# Reviewing a nanobody against an Opitutae transcriptional repressor

An asparagine sits among the leucines and glutamates of a helix near the start of the target, a transcriptional repressor from Opitutae, placing a polar side chain beside a hydrophobic strip. The site continues across several loops to a second helix rich in aspartate and lysine.

Target sequence: MQLEPQYKELLNNALELSGQRATKQREHIYALLLQKRNHPTAEEVYVRAKEDMPTISLATVYNCLEALAETKLIRQVNFEREPTRYCPNLTKHAHFYCRESGEIVDVDLSDKLLDELMKVLPAGFTAKHIEISYDGACNDCHD

Starting nanobody: EVQLVESGGGVVQPGGSLRLSCVASRIKVRLYHMAWYRQTPGNQRDWLATIDIFGKLDYADSVKGRFTVSRDNAKNTVYLQMNSLRPEDTALYYCRDDTFDYWGQGTLVTVSS

Here is the predicted structure of the unmutated complex.
Amino acid sequence: MQLEPQYKELLNNALELSGQRATKQREHIYALLLQKRNHPTAEEVYVRAKEDMPTISLATVYNCLEALAETKLIRQVNFEREPTRYCPNLTKHAHFYCRESGEIVDVDLSDKLLDELMKVLPAGFTAKHIEISYDGACNDCHD
Amino acid sequence: EVQLVESGGGVVQPGGSLRLSCVASRIKVRLYHMAWYRQTPGNQRDWLATIDIFGKLDYADSVKGRFTVSRDNAKNTVYLQMNSLRPEDTALYYCRDDTFDYWGQGTLVTVSS
């Protein structure tokens, strides 16, 4: 377990607020997401988790990811016709999906930009959340 | 239940100063993105300032250099120090937990000559 103290404290607080228990499986899955931030699917997380937890089931990995998403410590990243991927990045960002490579990249968003985007809503509309995704190509995507 | 309670609003002359406080319950302010917003009647809430979980500070152009966000972890409180206040700063000021989207009730600031 190589969870930094700040993230361990955050995890425990967020699980408590959601009425959920901290388990070794949930802590380990969160640590895996933080260690390599490549927007994995649940199956990719499962493969990595089995290296350290040979008896873990895919169902348990799904349950851990769902619990973590419920705490808002991770985001579900959805693109059309793609399996759900998971992102532990708590900074304000968009996701860019590169169609050629299948990679997802975090794109930092400023609070100023997000504030301007919220202001384009029609009068009387109130949003609790905004999510920004890009779908395209990048210069480093060859072949 | 997470609660954010703002205080410190009031009436002040242009050029004056106020310090707003936001006391949090059931969350620790050092662990979350915390922000200040303000709202005038008939308008949407405007973002003013953020202190993120890493301690990074950011400000809207309209308040940069005049307002300062900070936190006191021992008191579980986020502050907004407002200096060089102008009549256009008159608004209802809200504290928000941007990580989990919790809002306070607001505290009124009136800047009048």

Residues are numbered sequentially along each chain, not by an antibody scheme. Initially, the binder's CDR1 lies along target Glu9, Leu10, Asn13 and Leu17, while CDR2 reaches target Leu90 and CDR3 meets target Lys72 and Lys92. Binder framework residues Asp46, Trp47 and Asp61 face the charged helix.

All structures and effects described here come from computation, and none has been measured experimentally. Each variant is made from, and compared with, the best design so far, called the reference. Swaps always refer to binder residues.

## Leu31→Arg and Thr99→Asn

Predicted binding is greatly reduced. In the reference, Leu31 of CDR1 rests against target Glu9, Leu10 and Asn13, while Thr99 of CDR3 only grazes target Lys72. The variant cannot be placed reliably on the target. Burying a charge beside the target's leucine is a plausible cause, although the two swaps are not separated.

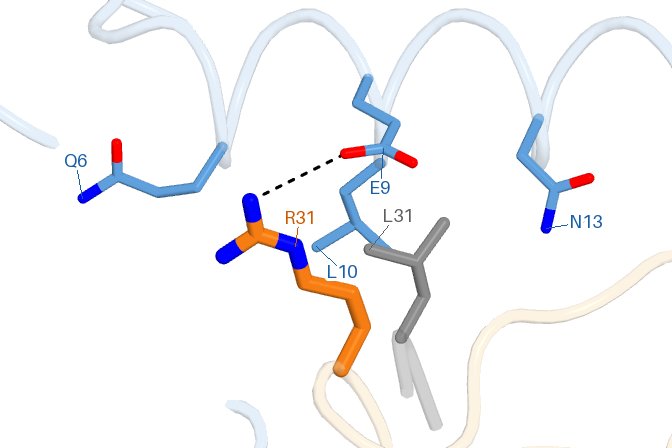
Leu31→Arg, with the old side chain in gray, the new one in orange, and target Gln6, Glu9, Leu10 and Asn13 in blue. Here and below, any dashes link polar atoms that lie close in one sampled model; the discussion ignores those that don't recur across predictions.

## Arg26→Ile

This swap leaves predicted binding essentially unchanged. Both side chains lie against target Leu17, suggesting that this CDR1 contact depends more on hydrocarbon surface than on charge. Arg26 stays.

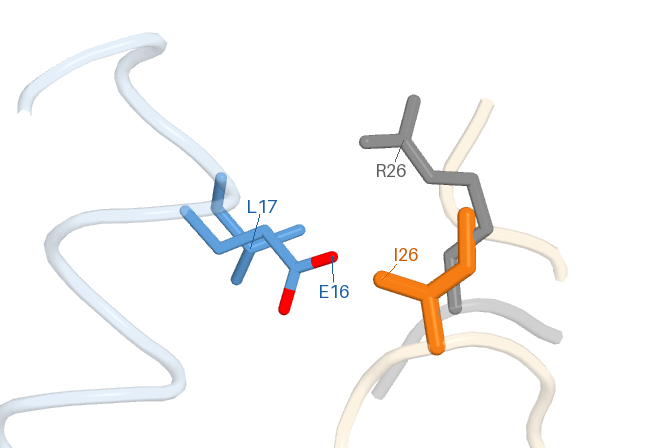
Arg26→Ile beside target Glu16 and Leu17.

## Lys28→Pro and Thr99→Ile

Predicted binding is improved, and both swaps enter the reference. In CDR1, Pro28 gives up the lysine's salt bridge to target Glu9 and only brushes the helix. Ile99 makes slight contact with target Lys72 and Leu90. Binder Arg26 gains a backbone hydrogen bond to target Asn13, while binder Ile53 loses one to target Gln6. Proline may steady the loop, but either swap could be responsible.

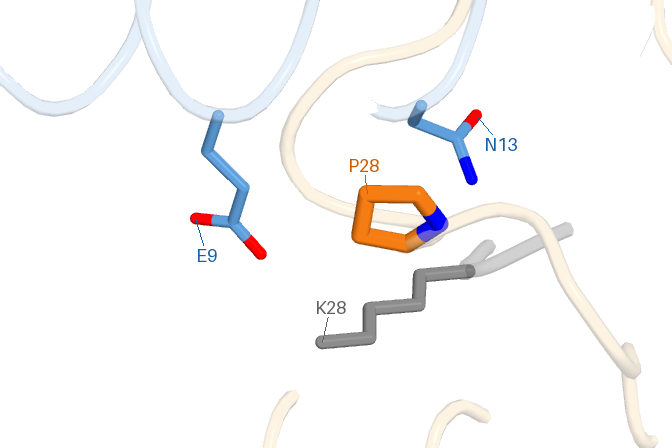
Lys28→Pro beside target Glu9 and Asn13.

## Arg26→Asn, Arg30→Lys and Leu31→Tyr

Together these CDR1 swaps reduce predicted binding, and none is kept. Asn26 loses the backbone hydrogen bond to target Asn13 and most contact with target Leu17. Lys30 keeps a positive charge but not the salt bridge to target Glu9. Tyr31 hydrogen-bonds to that glutamate yet no longer covers target Leu10. The new bond apparently cannot repay these losses.

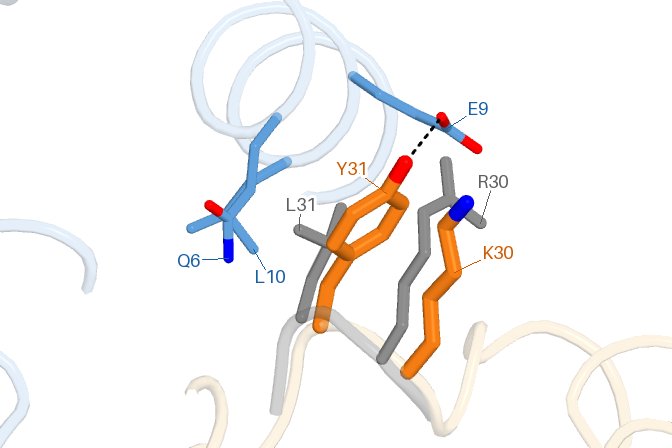
Leu31→Tyr and Arg30→Lys with target Gln6, Glu9 and Leu10.

## Arg30→Glu and Phe54→Lys

Predicted binding is reduced, so the reference stands. Glu30 replaces the salt bridge to target Glu9 with two neighboring negative charges, the likeliest source of the penalty. In CDR2, Lys54 sits more closely against target Thr91 than phenylalanine does, but its separate effect is unknown.

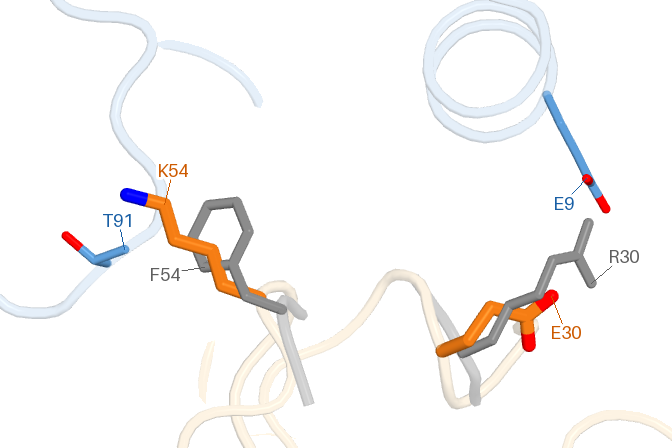
Phe54→Lys and Arg30→Glu with target Glu9 and Thr91.

## Ile27→Leu

There is no appreciable change in predicted binding. Ile27 of CDR1 only skims target Asn13 and Leu17, and leucine makes no lasting contact, so little seems to be at stake. Isoleucine is retained.

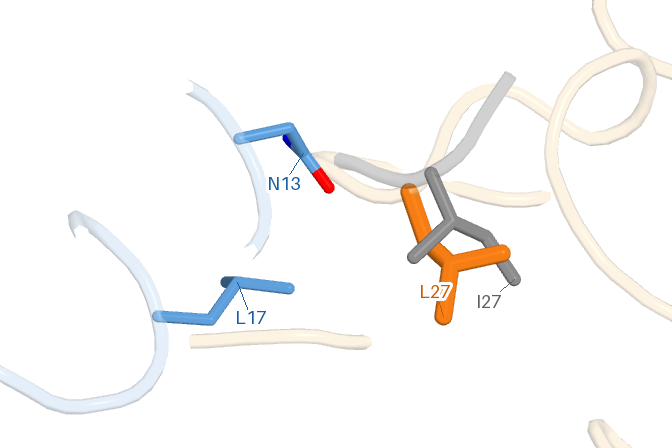
Ile27→Leu near target Asn13 and Leu17.

## Phe100→Leu

This CDR3 swap improves predicted binding and is carried forward. Phe100 presses against target Ala14, Leu17 and Lys72, whereas leucine lightly touches target Leu17, Thr71 and Lys72. Farther away, binder Gln44 gains a hydrogen bond to the backbone of target Phe125. The thinner local contact does not explain the gain, though the ring may be an awkward fit between helix and loop.

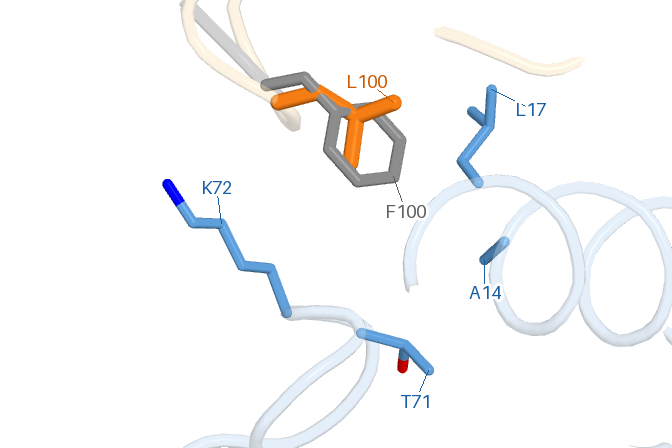
Phe100→Leu among target Ala14, Leu17, Thr71 and Lys72.

## Pro28→Gly and Arg30→Ala

The pair reduces predicted binding and is dropped. Gly28 loses the proline's light contact with target Glu9 and Asn13. Ala30 cannot form the salt bridge to target Glu9 and merely grazes target Gln6. A more flexible loop and the missing bridge could both contribute.

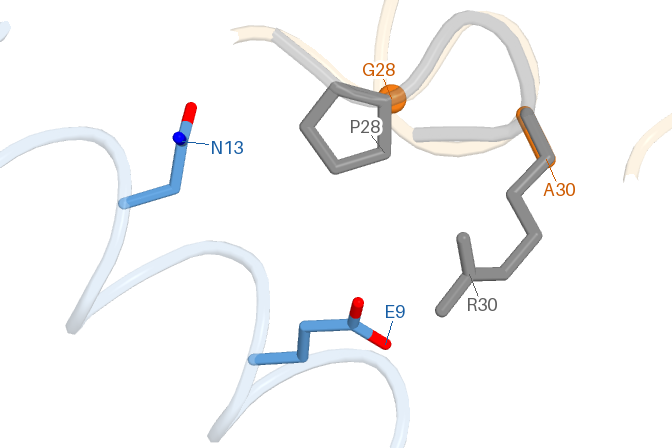
Arg30→Ala and Pro28→Gly near target Glu9 and Asn13.

## Tyr32→Phe and Asp58→Phe

Predicted binding is sharply reduced, and the reference holds. In CDR1, Phe32 still lies against target Leu10 and Asn13 but lacks the hydroxyl to hydrogen-bond with the asparagine. Binder Arg26 loses its bond to the same residue. In CDR2, Phe58 removes a negative charge near target Asp111 while making little contact. Leaving the asparagine without these partners may be costly, although the bulky Phe58 could share the blame.

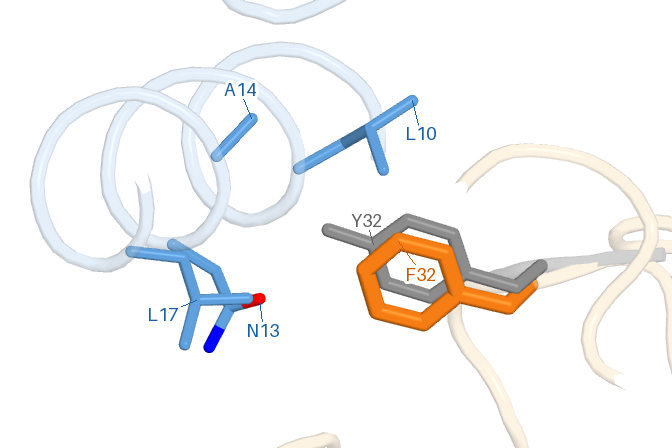
Tyr32→Phe against target Leu10, Asn13, Ala14 and Leu17.

## Ile53→Phe, Asp58→Pro and Leu100→Lys

Predicted binding is improved, making this variant the reference. Ile53 of CDR2, which by now shows its backbone hydrogen bond to target Gln6 again, offers little else. Phe53 keeps that bond and spreads its ring over target Gln6, Tyr7, Leu10 and Leu90, a largely hydrophobic patch suited to an aromatic group. Neighboring binder Phe54 also gains contact with target Leu90.

Pro58 removes the like charge near target Asp111. Lys100 runs along target Leu17 and hydrogen-bonds to target Ser18 and the backbone of target Thr71, using both its hydrocarbon stem and its polar tip. Each swap is plausibly helpful, but none is tested alone.

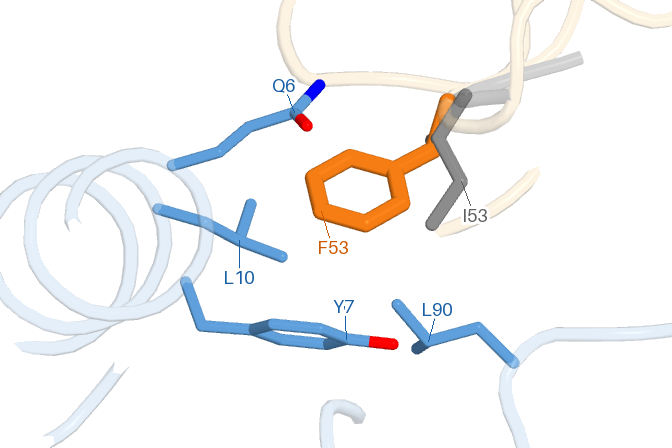
Ile53→Phe among target Gln6, Tyr7, Leu10 and Leu90.

## Arg30→Tyr and Lys100→Gln

These swaps improve predicted binding, and both are adopted. Tyr30 exchanges the salt bridge with target Glu9 for a hydrogen bond and close packing against it. Gln100 loses the bond to target Ser18, keeps the contacts with target Leu17 and Thr71, and adds a backbone hydrogen bond to target Lys72. Binder Ile27 also settles against target Leu17. Neither swapped position appears to need a positive charge if a neutral side chain can both pack and hydrogen-bond.

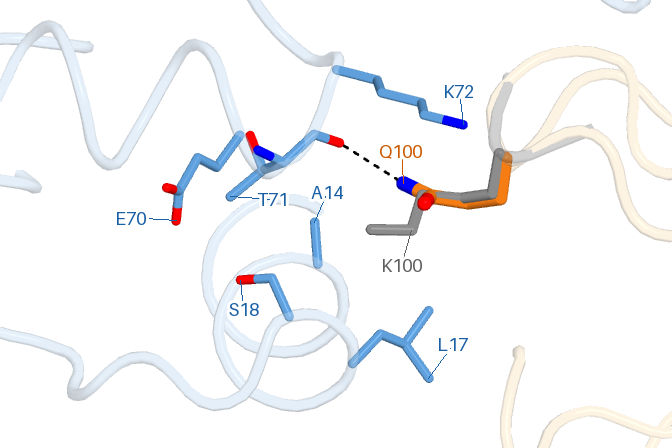
Lys100→Gln with target Leu17, Ser18, Thr71 and Lys72 among the surrounding residues.

## Leu31→Glu, Thr50→Met and Arg96→Asn

A large reduction in predicted binding follows, and the swaps are discarded. No dependable pose emerges. In the reference, Leu31 covers target Glu9 and Leu10, whereas Thr50 of CDR2 and Arg96 of CDR3 just reach target Asp111 and Lys128, respectively. Glu31 is the main suspect, since it would put an acid against another acid and a leucine.

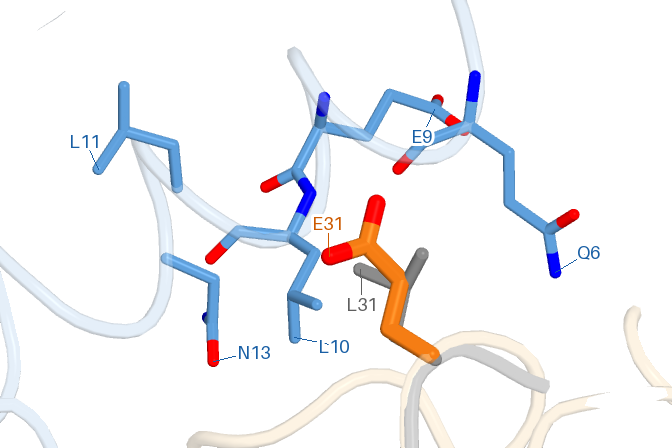
Leu31→Glu, laid onto the reference pose, with target Gln6, Glu9, Leu10, Leu11 and Asn13.

## Asp101→Glu

Predicted binding stays about the same, and Asp101 remains in CDR3. The longer glutamate turns a glancing contact with target Lys72 into a salt bridge. The lack of benefit may reflect the cost of stripping water from two charges and fixing their flexible side chains.

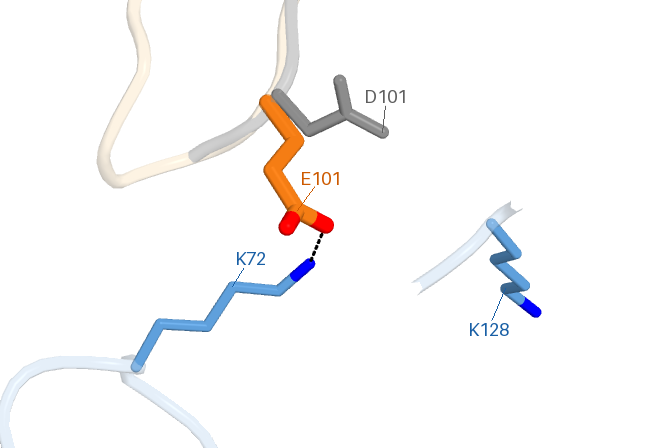
Asp101→Glu near target Lys72 and Lys128.

## Tyr32→Ile and Phe54→Tyr

With these swaps, predicted binding is reduced, and neither is kept. Ile32 loses the tyrosine's packing against target Leu10 and Asn13, along with its hydrogen bond. Tyr54 preserves contact with target Leu90 and Thr91 and adds a hydrogen bond to that leucine's backbone. Binder Phe53 loses its bond to target Gln6, and binder Gln100 its packing against target Leu17. The losses along the helix probably outweigh the added bond.

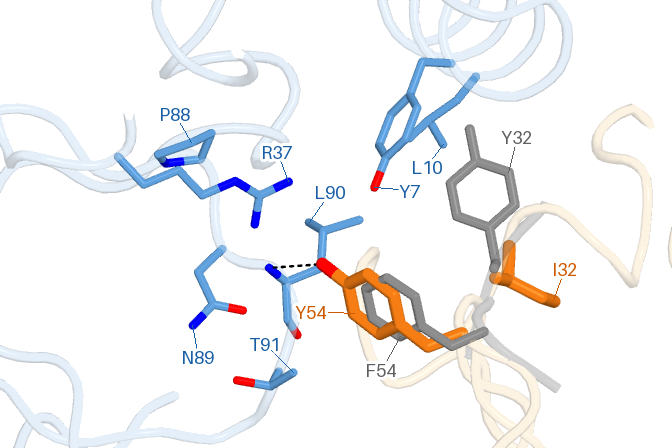
Phe54→Tyr and Tyr32→Ile with target residues including Tyr7, Leu10, Leu90 and Thr91.

## Tyr32→Glu and Pro58→Gln

Predicted binding is greatly reduced, leaving the reference in place. The variant has no reliable pose from which to read contacts. Pro58 has only marginal contact with target Asp111, so the likelier cause is replacing the ring over target Leu10 and Asn13 with a carboxylate.

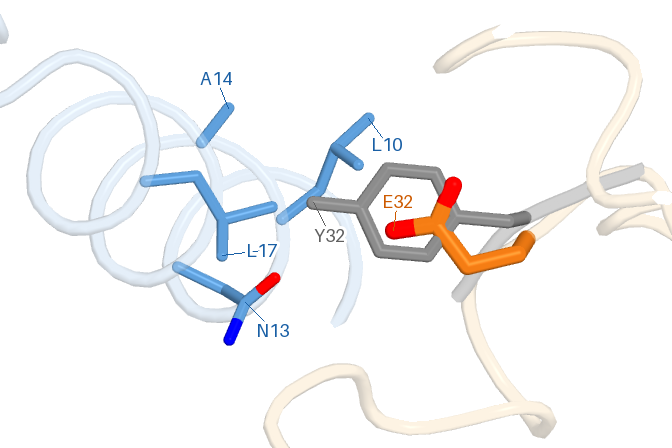
Tyr32→Glu, laid onto the reference pose, with target Leu10, Asn13, Ala14 and Leu17.

## Pro58→His

Predicted binding is effectively unchanged, and proline stays. Both residues make only faint contact with target Asp111, which suggests that this position contributes little directly.

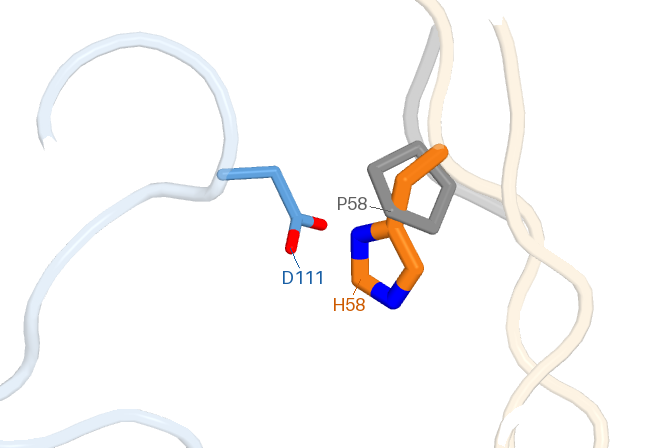
Pro58→His near target Asp111.

## The resulting design and what the target favors

The best design is the variant that introduces Arg30→Tyr and Lys100→Gln. Relative to the start, it carries Lys28→Pro, Arg30→Tyr, Ile53→Phe, Asp58→Pro, Thr99→Ile and Phe100→Gln. Its predicted binding is greatly improved, and its interface is modelled with confidence.

Final sequence: EVQLVESGGGVVQPGGSLRLSCVASRIPVYLYHMAWYRQTPGNQRDWLATIDFFGKLPYADSVKGRFTVSRDNAKNTVYLQMNSLRPEDTALYYCRDDIQDYWGQGTLVTVSS

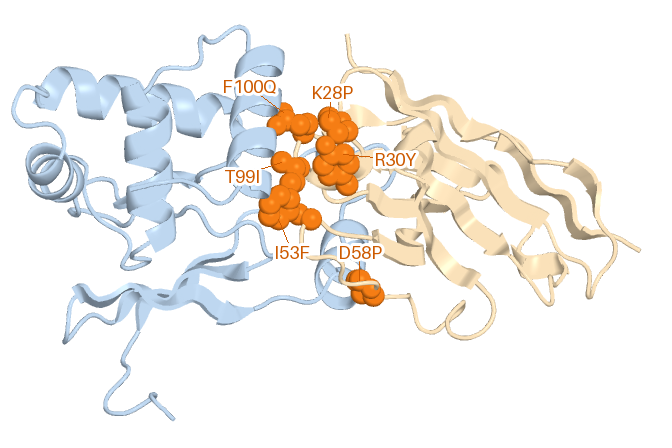
The final complex, with the target in pale blue, the binder in pale orange and side chains that differ from the start as orange spheres.

The predictions favor a binder that covers the leucines of the target's first helix while hydrogen-bonding to their polar neighbors. In CDR1, that means Leu31 and Tyr32 over target Leu10, with the tyrosine bonded to target Asn13. Every variant replacing either fares worse, though always alongside other swaps. Binder position 30 does best when it engages target Glu9, as tyrosine and arginine do, and proline is well accommodated at 28.

Beyond CDR1, the favored design has an aromatic ring at binder position 53 against target Tyr7, Leu10 and Leu90. At binder position 100, leucine is preferred to phenylalanine, the only gain traced to a single swap, and the best variants use a slender, polar-tipped side chain that reaches the backbone of target Thr71.

Binder Trp47 lies on the charged helix, binder His33 bonds to the backbone of target Leu90, and binder Asp46, Asp61 and Asp98 pair with target Lys119, Lys112 and Lys92, respectively. These contacts are present at both start and finish, but no swap tests them. The single swaps at binder positions 26, 27, 58 and 101 make little difference. The predictions argue against a charge at binder position 31 or 32, an acid facing target Glu9, and any swap that strips target Asn13 of its hydrogen bonds.